The target is an ArsR family transcriptional regulator from Paraburkholderia terrae.

Target sequence: MPALPRHDRLPDGSAQFQIVNEINIDVIHKALANPVRRNILGWLRSPQAYFQDQEFPLDFGVCAKSIDRRCGLAQSTVSEHLKTLLSANLITSRRISQCVFFNRNESVIQAFLKHAHAKL

Starting nanobody, numbered sequentially along the chain: QVQLVESGGGLVQAGGSLRLSCAASGRDIIILGMGWFRQAPGKERDIVAAISSSTGSTYYADSVKGRFTISRDNAKNTVYLQMNSLKPEDTAVYYCNAVWRDVNSYDRRESWGQGTQVTVSS

Co-folded model of the target and the binder:
């Protein structure tokens, strides 16, 4: 459910509604089960430290080309990693001119960490 | 919430100059970067120039390099676009863009102005 406050669901289906954010816990776990994707998320936490060669100001996001260079993997492999992170909503993207720029989705990441802290 | 107010657009003859301004306002916000985009009739909105609020680093589209200058006044949360040697091809609606966050949040947010018309006659 988007945006509205929600509660834990009861086994009998009665409405107990809980919204922290729209997150898919299993998809996030699967997305995080890869060291390359965890590295990408970590580097995006401190773009100034890891993407100094990007011409476009990093405040707007990190372009796919910068991520490709940092990973040192085939472009198609990095593209699939970025797609997996996007599908889990762990990152967001925007098109600027002919380039796609990425940022961390901090609200989703924080919601996931809060869930993990409470349940694990 | 950030509101962006553009000003300075208008009609100018080819070869002329205009200066656009965009003031960002809002409570408990930090502006991370600002930029100018433009949209000509029948075309997609595209980048013109961008500037980092923290470092002052700039970016210019190839079509405007050497003619346009982006600058900032961080105390006023204002960005400027000095447009010199204007060409009919620069005719477009110019939009201000800001990337910002709430002082209590790490989430990056984006706001757009309503746009200002720039028309360059030959």
């Amino acid at each position: 459910m988007p945006a509205l406050p929600r509660h834990d669901r009861l086994p009998d289906g009665s409405a107990q509604f809980q919204i922290v954010n729209e997150i898919n816990i299993d998809v996030i776990h699967k997305a995080l089960a890869n060291p390359v994707r965890r590295n990408i998320l970590g580097w995006l936490r401190s773009p100034q430290a890891y993407f100094q060669d990007q011409e476009f100001p990093l405040d707007f996001g990190v372009c796919a080309k910068s991520i490709d260079r940092r990973c040192g993997l085939a472009q198609s492999t990095v593209s699939e990693h970025l797609k997996t992170l996007l599908s889990a909503n762990l990152i967001t993207s925007r098109r600027i001119s002919q380039c796609v720029f990425f940022n961390r989705n901090e609200s989703v990441i924080q919601a996931f960490l809060k869930h993990a802290h409470a349940k694990l | 919430q950030v509101q962006l107010v553009e000003s300075g657009g208008g009609l100018v003859q080819a070869g002329g100059s205009l200066r656009l301004s965009c003031a960002a306002s809002g409570r408990d916000i930090i502006i991370l970067g600002m930029g100018w985009f433009r949209q000509a009739p029948g075309k997609e909105r595209d980048i013109v120039a961008a500037i980092s609020s923290s470092t002052g680093s700039t970016y210019y589209a190839d079509s405007v390099k050497g003619r346009f200058t982006i600058s900032r006044d961080n105390a006023k949360n204002t960005v400027y676009l000095q447009m010199n040697s204007l060409k009919p091809e620069d005719t477009a609606v110019y939009y201000c863009n800001a990337v910002w966050r709430d002082v209590n949040s790490y989430d990056r947010r984006e706001s757009w102005g309503q746009g200002t018309q720039v028309t360059v006659s030959s």

Every structure and outcome here is a computed prediction, not an experimental measurement.

## Candidate 1: S52K and Y59H

In the binder's CDR2, Ser52 hydrogen-bonds to target Asp59, and Tyr59 rests against target Glu55 and Phe56. The variant's predicted affinity falls sharply. No reliable binding pose emerges, so contacts cannot explain the loss, and the starting design remains the parent.

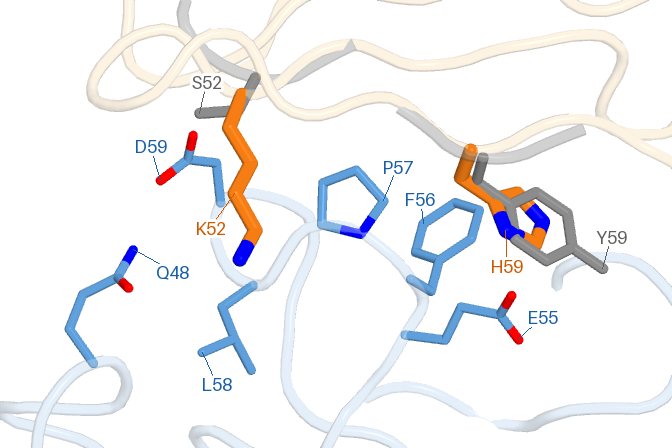
Binder mutations S52K and Y59H near target Glu55, Phe56 and Asp59, with old side chains gray, new ones orange and target residues blue. Only one of the repeated predictions is pictured each time, with dashes for its possible hydrogen bonds; the discussion ignores those that don't recur across predictions.

## Candidate 2: S52M and Y59W

The same two residues change, Ser52 beside target Asp59 and Tyr59 on target Glu55 and Phe56. Introducing this pair greatly lowers predicted affinity, and both are dropped. Met52 meets target Pro57 and Asp59 but lacks serine's hydrogen bond, while Trp59 adds contact with target Pro57. The binder shifts and its Ala50 leaves target Phe56 and Pro57, perhaps because methionine needs more room.

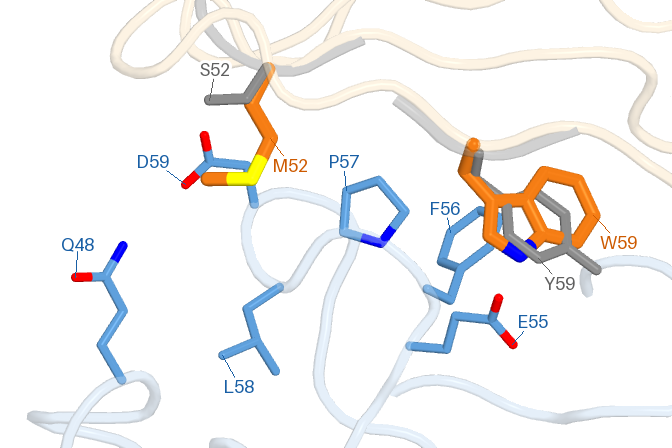
S52M and Y59W near target Phe56, Pro57 and Asp59, with the old binder laid onto the new pose.

## Candidate 3: Y59W and Y106L

Tyr59 lies on target Glu55 and Phe56, and Tyr106 in CDR3 on target Glu106. This mutant should bind more tightly and becomes the parent. The pose shifts, but both positions keep their partners. Tryptophan's broader ring may cover the target loop better, though Leu106 could also contribute. Since Trp59 is tolerated here, Met52 is the likelier problem in candidate 2.

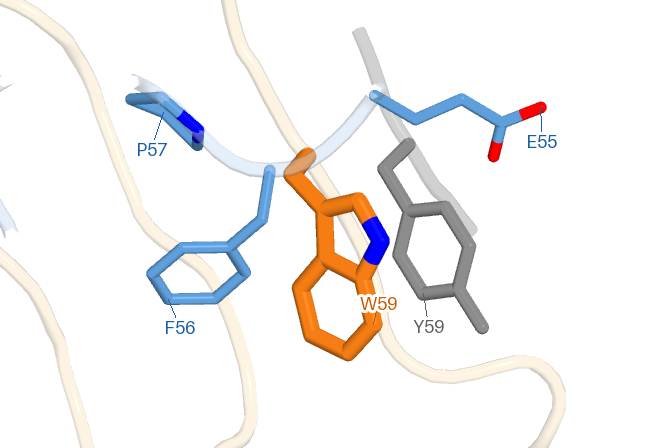
Y59W beside target Glu55, Phe56 and Pro57.

## Candidate 4: S52T and R108Y

Ser52 hydrogen-bonds to target Asp59, while Arg108 in CDR3 hydrogen-bonds to that residue's backbone and to target Asn103. Modelling suggests much poorer binding, so the parent stays. Thr52 touches target Pro57 and Asp59 without the hydrogen bond, and Tyr108 only grazes arginine's partners. Binder Ser54 gains a bond to target Asp59 in the shifted pose, apparently too little to replace those lost.

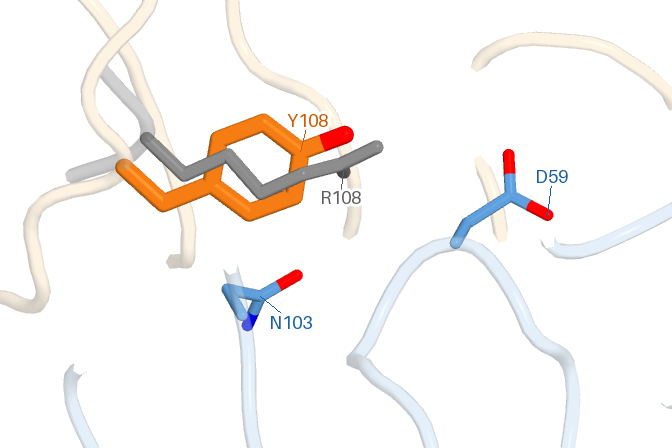
R108Y beside target Asp59 and Asn103.

## Candidate 5: A50L and W100P

Ala50 in CDR2 sits against target Phe56, Pro57 and Phe60; Trp100 in CDR3 has no lasting target contact. Predicted affinity drops steeply, and neither mutation is kept. Leu50 retains alanine's partners, but the binder moves and its Asp107 loses hydrogen bonds to target Glu106 and Ser107. Leucine may be too bulky, or proline may reshape CDR3.

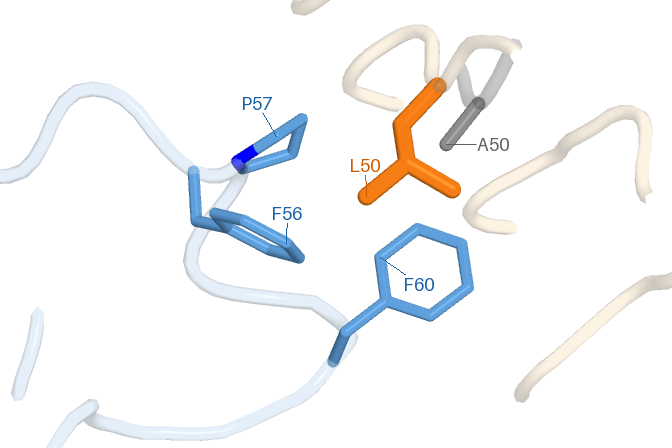
A50L beside target Phe56, Pro57 and Phe60.

## Candidate 6: G35L and S54R

Gly35 in CDR1 hardly reaches target Phe60, and Ser54 in CDR2 only brushes target Asp59. Introducing the pair raises predicted affinity, and both enter the parent. As the pose adjusts, Leu35 settles against target Phe60 and Arg54 forms a salt bridge with target Asp59. Either may help: one gives an aromatic ring a nonpolar neighbor, and the other gives an acid an opposite charge.

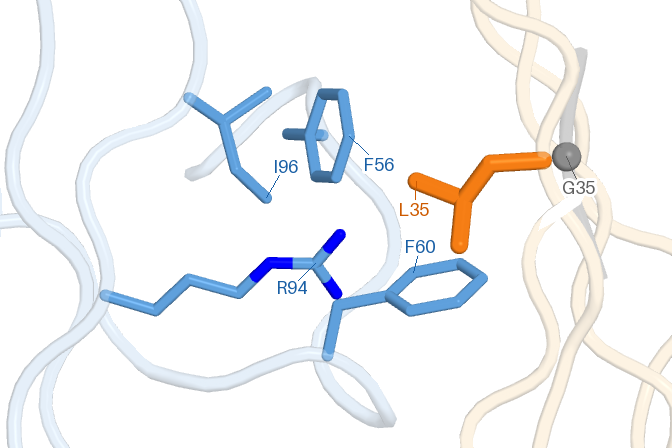
G35L among target Phe56, Phe60, Arg94 and Ile96.

## Candidate 7: L106N and D107F

In CDR3, Leu106 contacts target Glu106, and Asp107 hydrogen-bonds to the side chain and backbone of target Ser107. The mutant should bind less tightly than the parent and is set aside. Asn106 keeps its partner, but Phe107 finds no stable contact. A phenyl ring cannot replace aspartate's hydrogen bonds, which plausibly accounts for the decline.

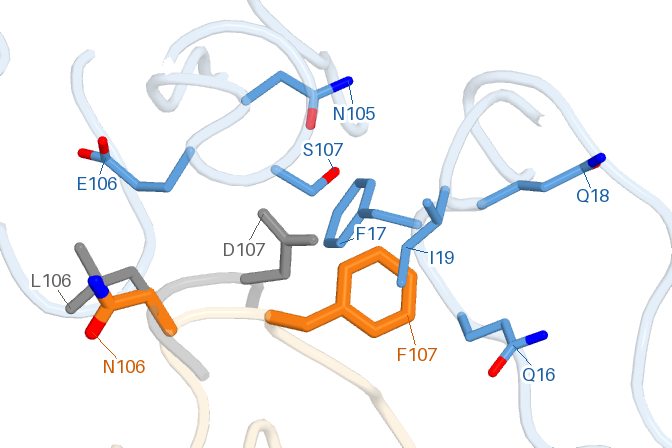
L106N and D107F near target Asn105, Glu106 and Ser107.

## Candidate 8: V99Y and L106G

Val99 in CDR3 leans on target Phe60, and Leu106 on target Glu106. Modelling suggests essentially unchanged binding, and the parent is retained. Tyr99 extends to target Asp59 and Arg94 and hydrogen-bonds to target Asn103. Meanwhile, Gly106 nearly loses its partner, and binder Arg108 loses its bond to the target Asp59 backbone. Gains and losses may cancel.

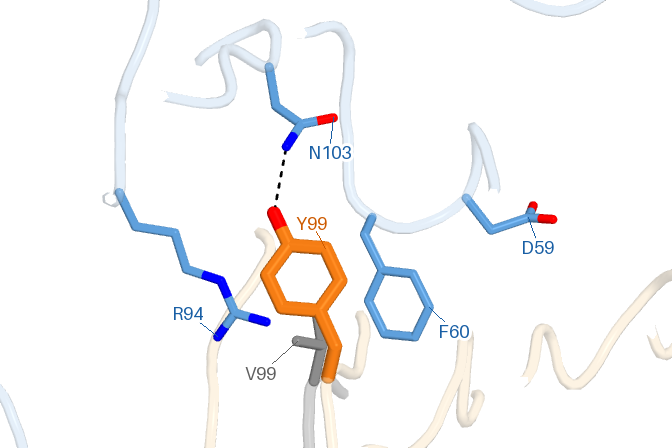
V99Y among target Asp59, Phe60, Arg94 and Asn103.

## Candidate 9: A50G and T55S

Ala50 touches target Phe56 and Phe60, while Thr55 in CDR2 skims target Asp59. The variant's predicted affinity decreases, so it is discarded. Ser55 remains peripheral, but Gly50 no longer holds either ring. Together with candidate 5, this suggests a snug space suited to a methyl group.

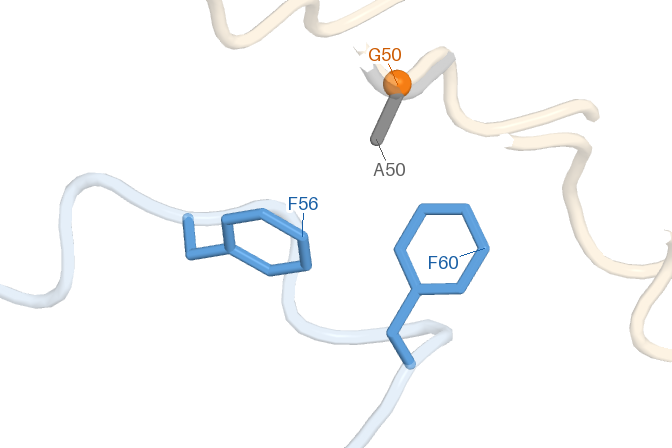
A50G beside target Phe56 and Phe60.

## Candidate 10: G33A and S57K

Gly33 in CDR1 lightly touches target Phe60, and Ser57 in CDR2 rests on target Pro57. Introducing these mutations sharply lowers predicted affinity, and the parent stands. Lys57 hydrogen-bonds to the backbone of target Gln54 and Glu55, while Ala33 has no persistent contact. The pose shifts and binder Ala50 leaves target Phe60, so the new bonds may come at the expense of central packing.

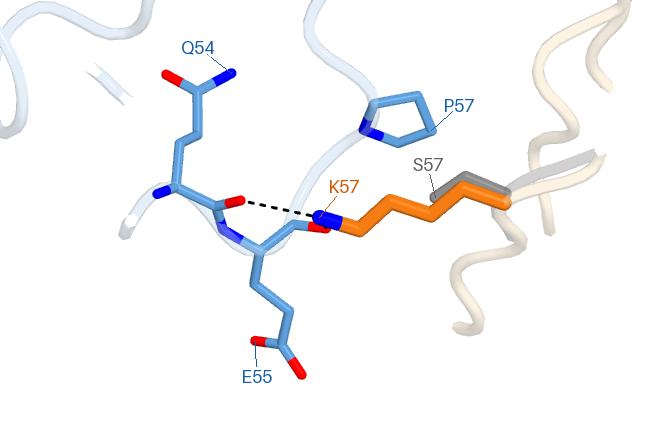
S57K near target Gln54, Glu55 and Pro57.

## Candidate 11: L32I and S57D

Leu32 in CDR1 makes only glancing contact with target Asp59, and Ser57 lies against target Pro57. This mutant should bind more strongly, and both mutations carry forward. Ile32 sits more closely against target Asp59, Asp57 stays on target Pro57, and binder Leu106 also reaches target Gln110. Closer packing may explain the gain; the contacts show no clear role for the new charge.

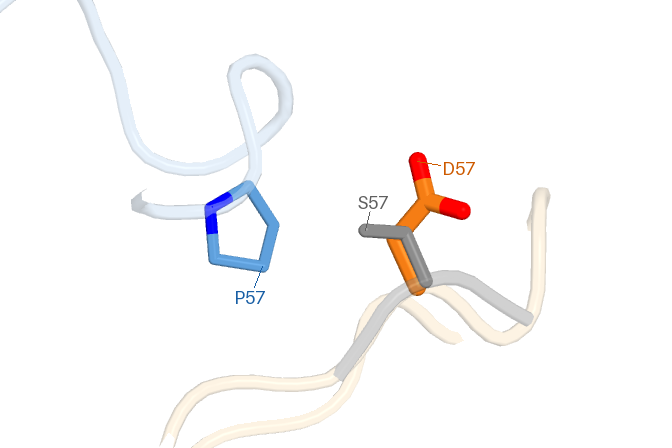
S57D beside target Pro57.

## Candidate 12: L35G and R109I

Leu35 presses on target Phe60, whereas Arg109 in CDR3 has no regular target partner. Modelling suggests far poorer binding, and neither mutation is adopted. Neither new residue holds a target contact, and binder Asp57 and Leu106 lose target Pro57 and Gln110, respectively. Uncovering Phe60 probably hurts, and R109I may act indirectly through the loop's shape.

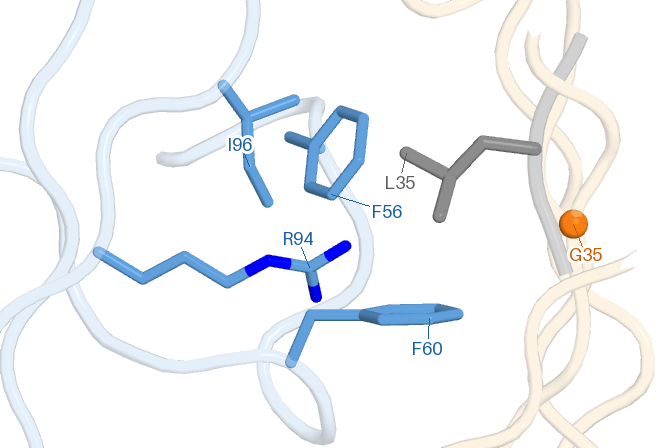
L35G among target Phe56, Phe60, Arg94 and Ile96.

## Candidate 13: L35G and W59Y

Leu35, on target Phe60, and Trp59, on target Glu55 and Phe56, both revert to their starting identities. Predicted affinity decreases, leaving the parent in place. Tyr59 keeps tryptophan's partners, while Gly35 again loses Phe60. The repeated decline supports leucine at 35, although the mutation is never tested alone. The steeper fall in candidate 12 hints that R109I has its own cost.

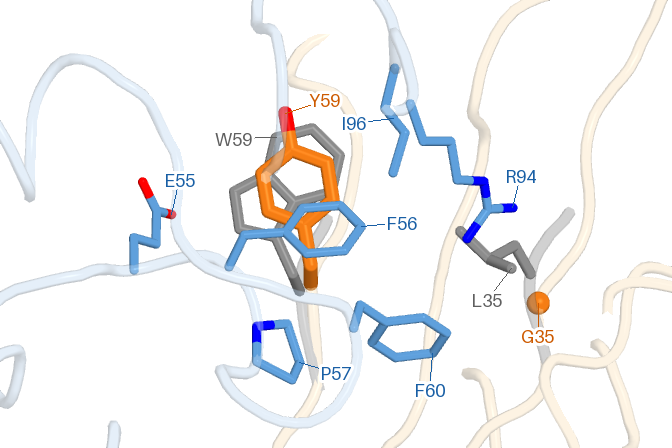
L35G and W59Y near target Glu55, Phe56 and Phe60.

## Candidate 14: T55V and T58N

Thr55 and Thr58 in CDR2 just graze target Asp59 and Pro57, respectively. Introducing the pair keeps predicted affinity about level, and the parent is unchanged. Both positions remain marginal, which may explain their tolerance. Elsewhere, binder Arg54 gains contact with target Gln48, but binder Ser52 loses its hydrogen bond and binder Asp57 approaches the like-charged target Asp59.

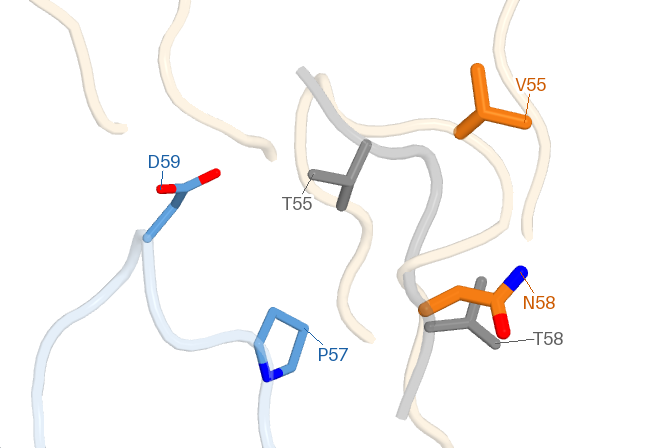
T55V and T58N near target Pro57 and Asp59.

## Candidate 15: L35F and E110L

Leu35 contacts target Phe60, and Glu110 in CDR3 forms a salt bridge with target Arg94. The mutant should bind much more weakly and is not kept. Phe35 reaches target Phe56 and Ile96 as well as Phe60. Leu110 still touches target Arg94 and makes a backbone hydrogen bond to target Arg9, but the salt bridge is gone. Lost charge pairing is a likely cause, though crowding by Phe35 is also possible.

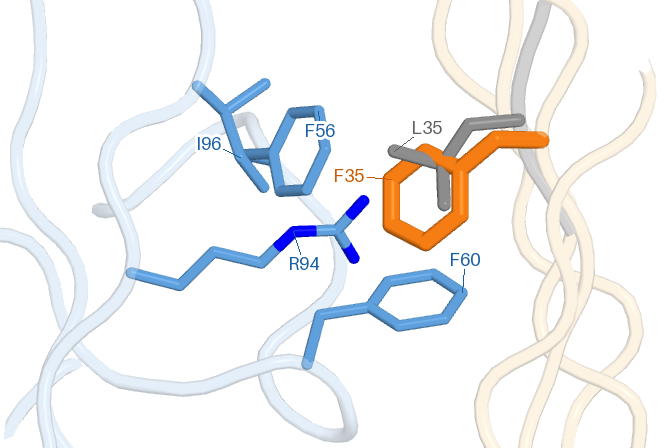
L35F among target Phe56, Phe60, Arg94 and Ile96.

## Final design

Candidate 11 is the best overall, carrying L32I, G35L, S54R, S57D, Y59W and Y106L. It is predicted to bind far better than the starting nanobody, with a confidently modelled interface.

Final sequence: QVQLVESGGGLVQAGGSLRLSCAASGRDIIIIGMLWFRQAPGKERDIVAAISSRTGDTWYADSVKGRFTISRDNAKNTVYLQMNSLKPEDTAVYYCNAVWRDVNSLDRRESWGQGTQVTVSS

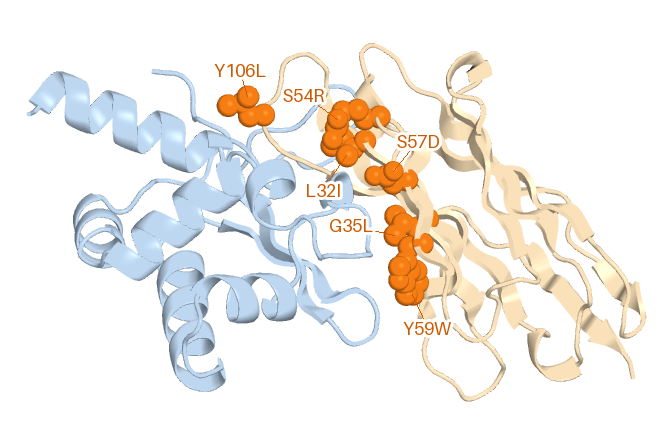
The final complex, with the target pale blue, the binder pale orange and side chains that differ from the start as orange spheres.

## What the target wants

Because mutations come in pairs, preferences at single positions are inferences. The predictions favor close nonpolar packing on target Phe56 and Phe60, supplied by binder Leu35, a small Ala50, a broad Trp59 and Val99. Framework Ile47 also covers target Phe56 and Ile96, and a short side chain such as Asp57 fits against target Pro57.

Around that patch, they favor matched polar partners. Target Asp59 takes a hydrogen bond from binder Ser52, a salt bridge from Arg54, a backbone bond from Arg108 and packing from Ile32. Target Arg94 pairs with binder Glu110 and Asn97. Binder Asp46 and Asp107 hydrogen-bond to target Ser97 and Ser107, respectively, while binder Leu106 rests on target Glu106 and Gln110.

The predictions disfavor designs that enlarge binder Ser52, shrink or enlarge Ala50, return position 35 to glycine, or replace Asp107, Arg108 or Glu110 with aromatic or aliphatic residues. The pairs containing Ala33 and Lys57, Pro100 or Ile109 also fare poorly. Binder positions 55 and 58 appear more forgiving. Extra contacts alone do not ensure a predicted gain, particularly when existing packing or polar bonds are lost with them.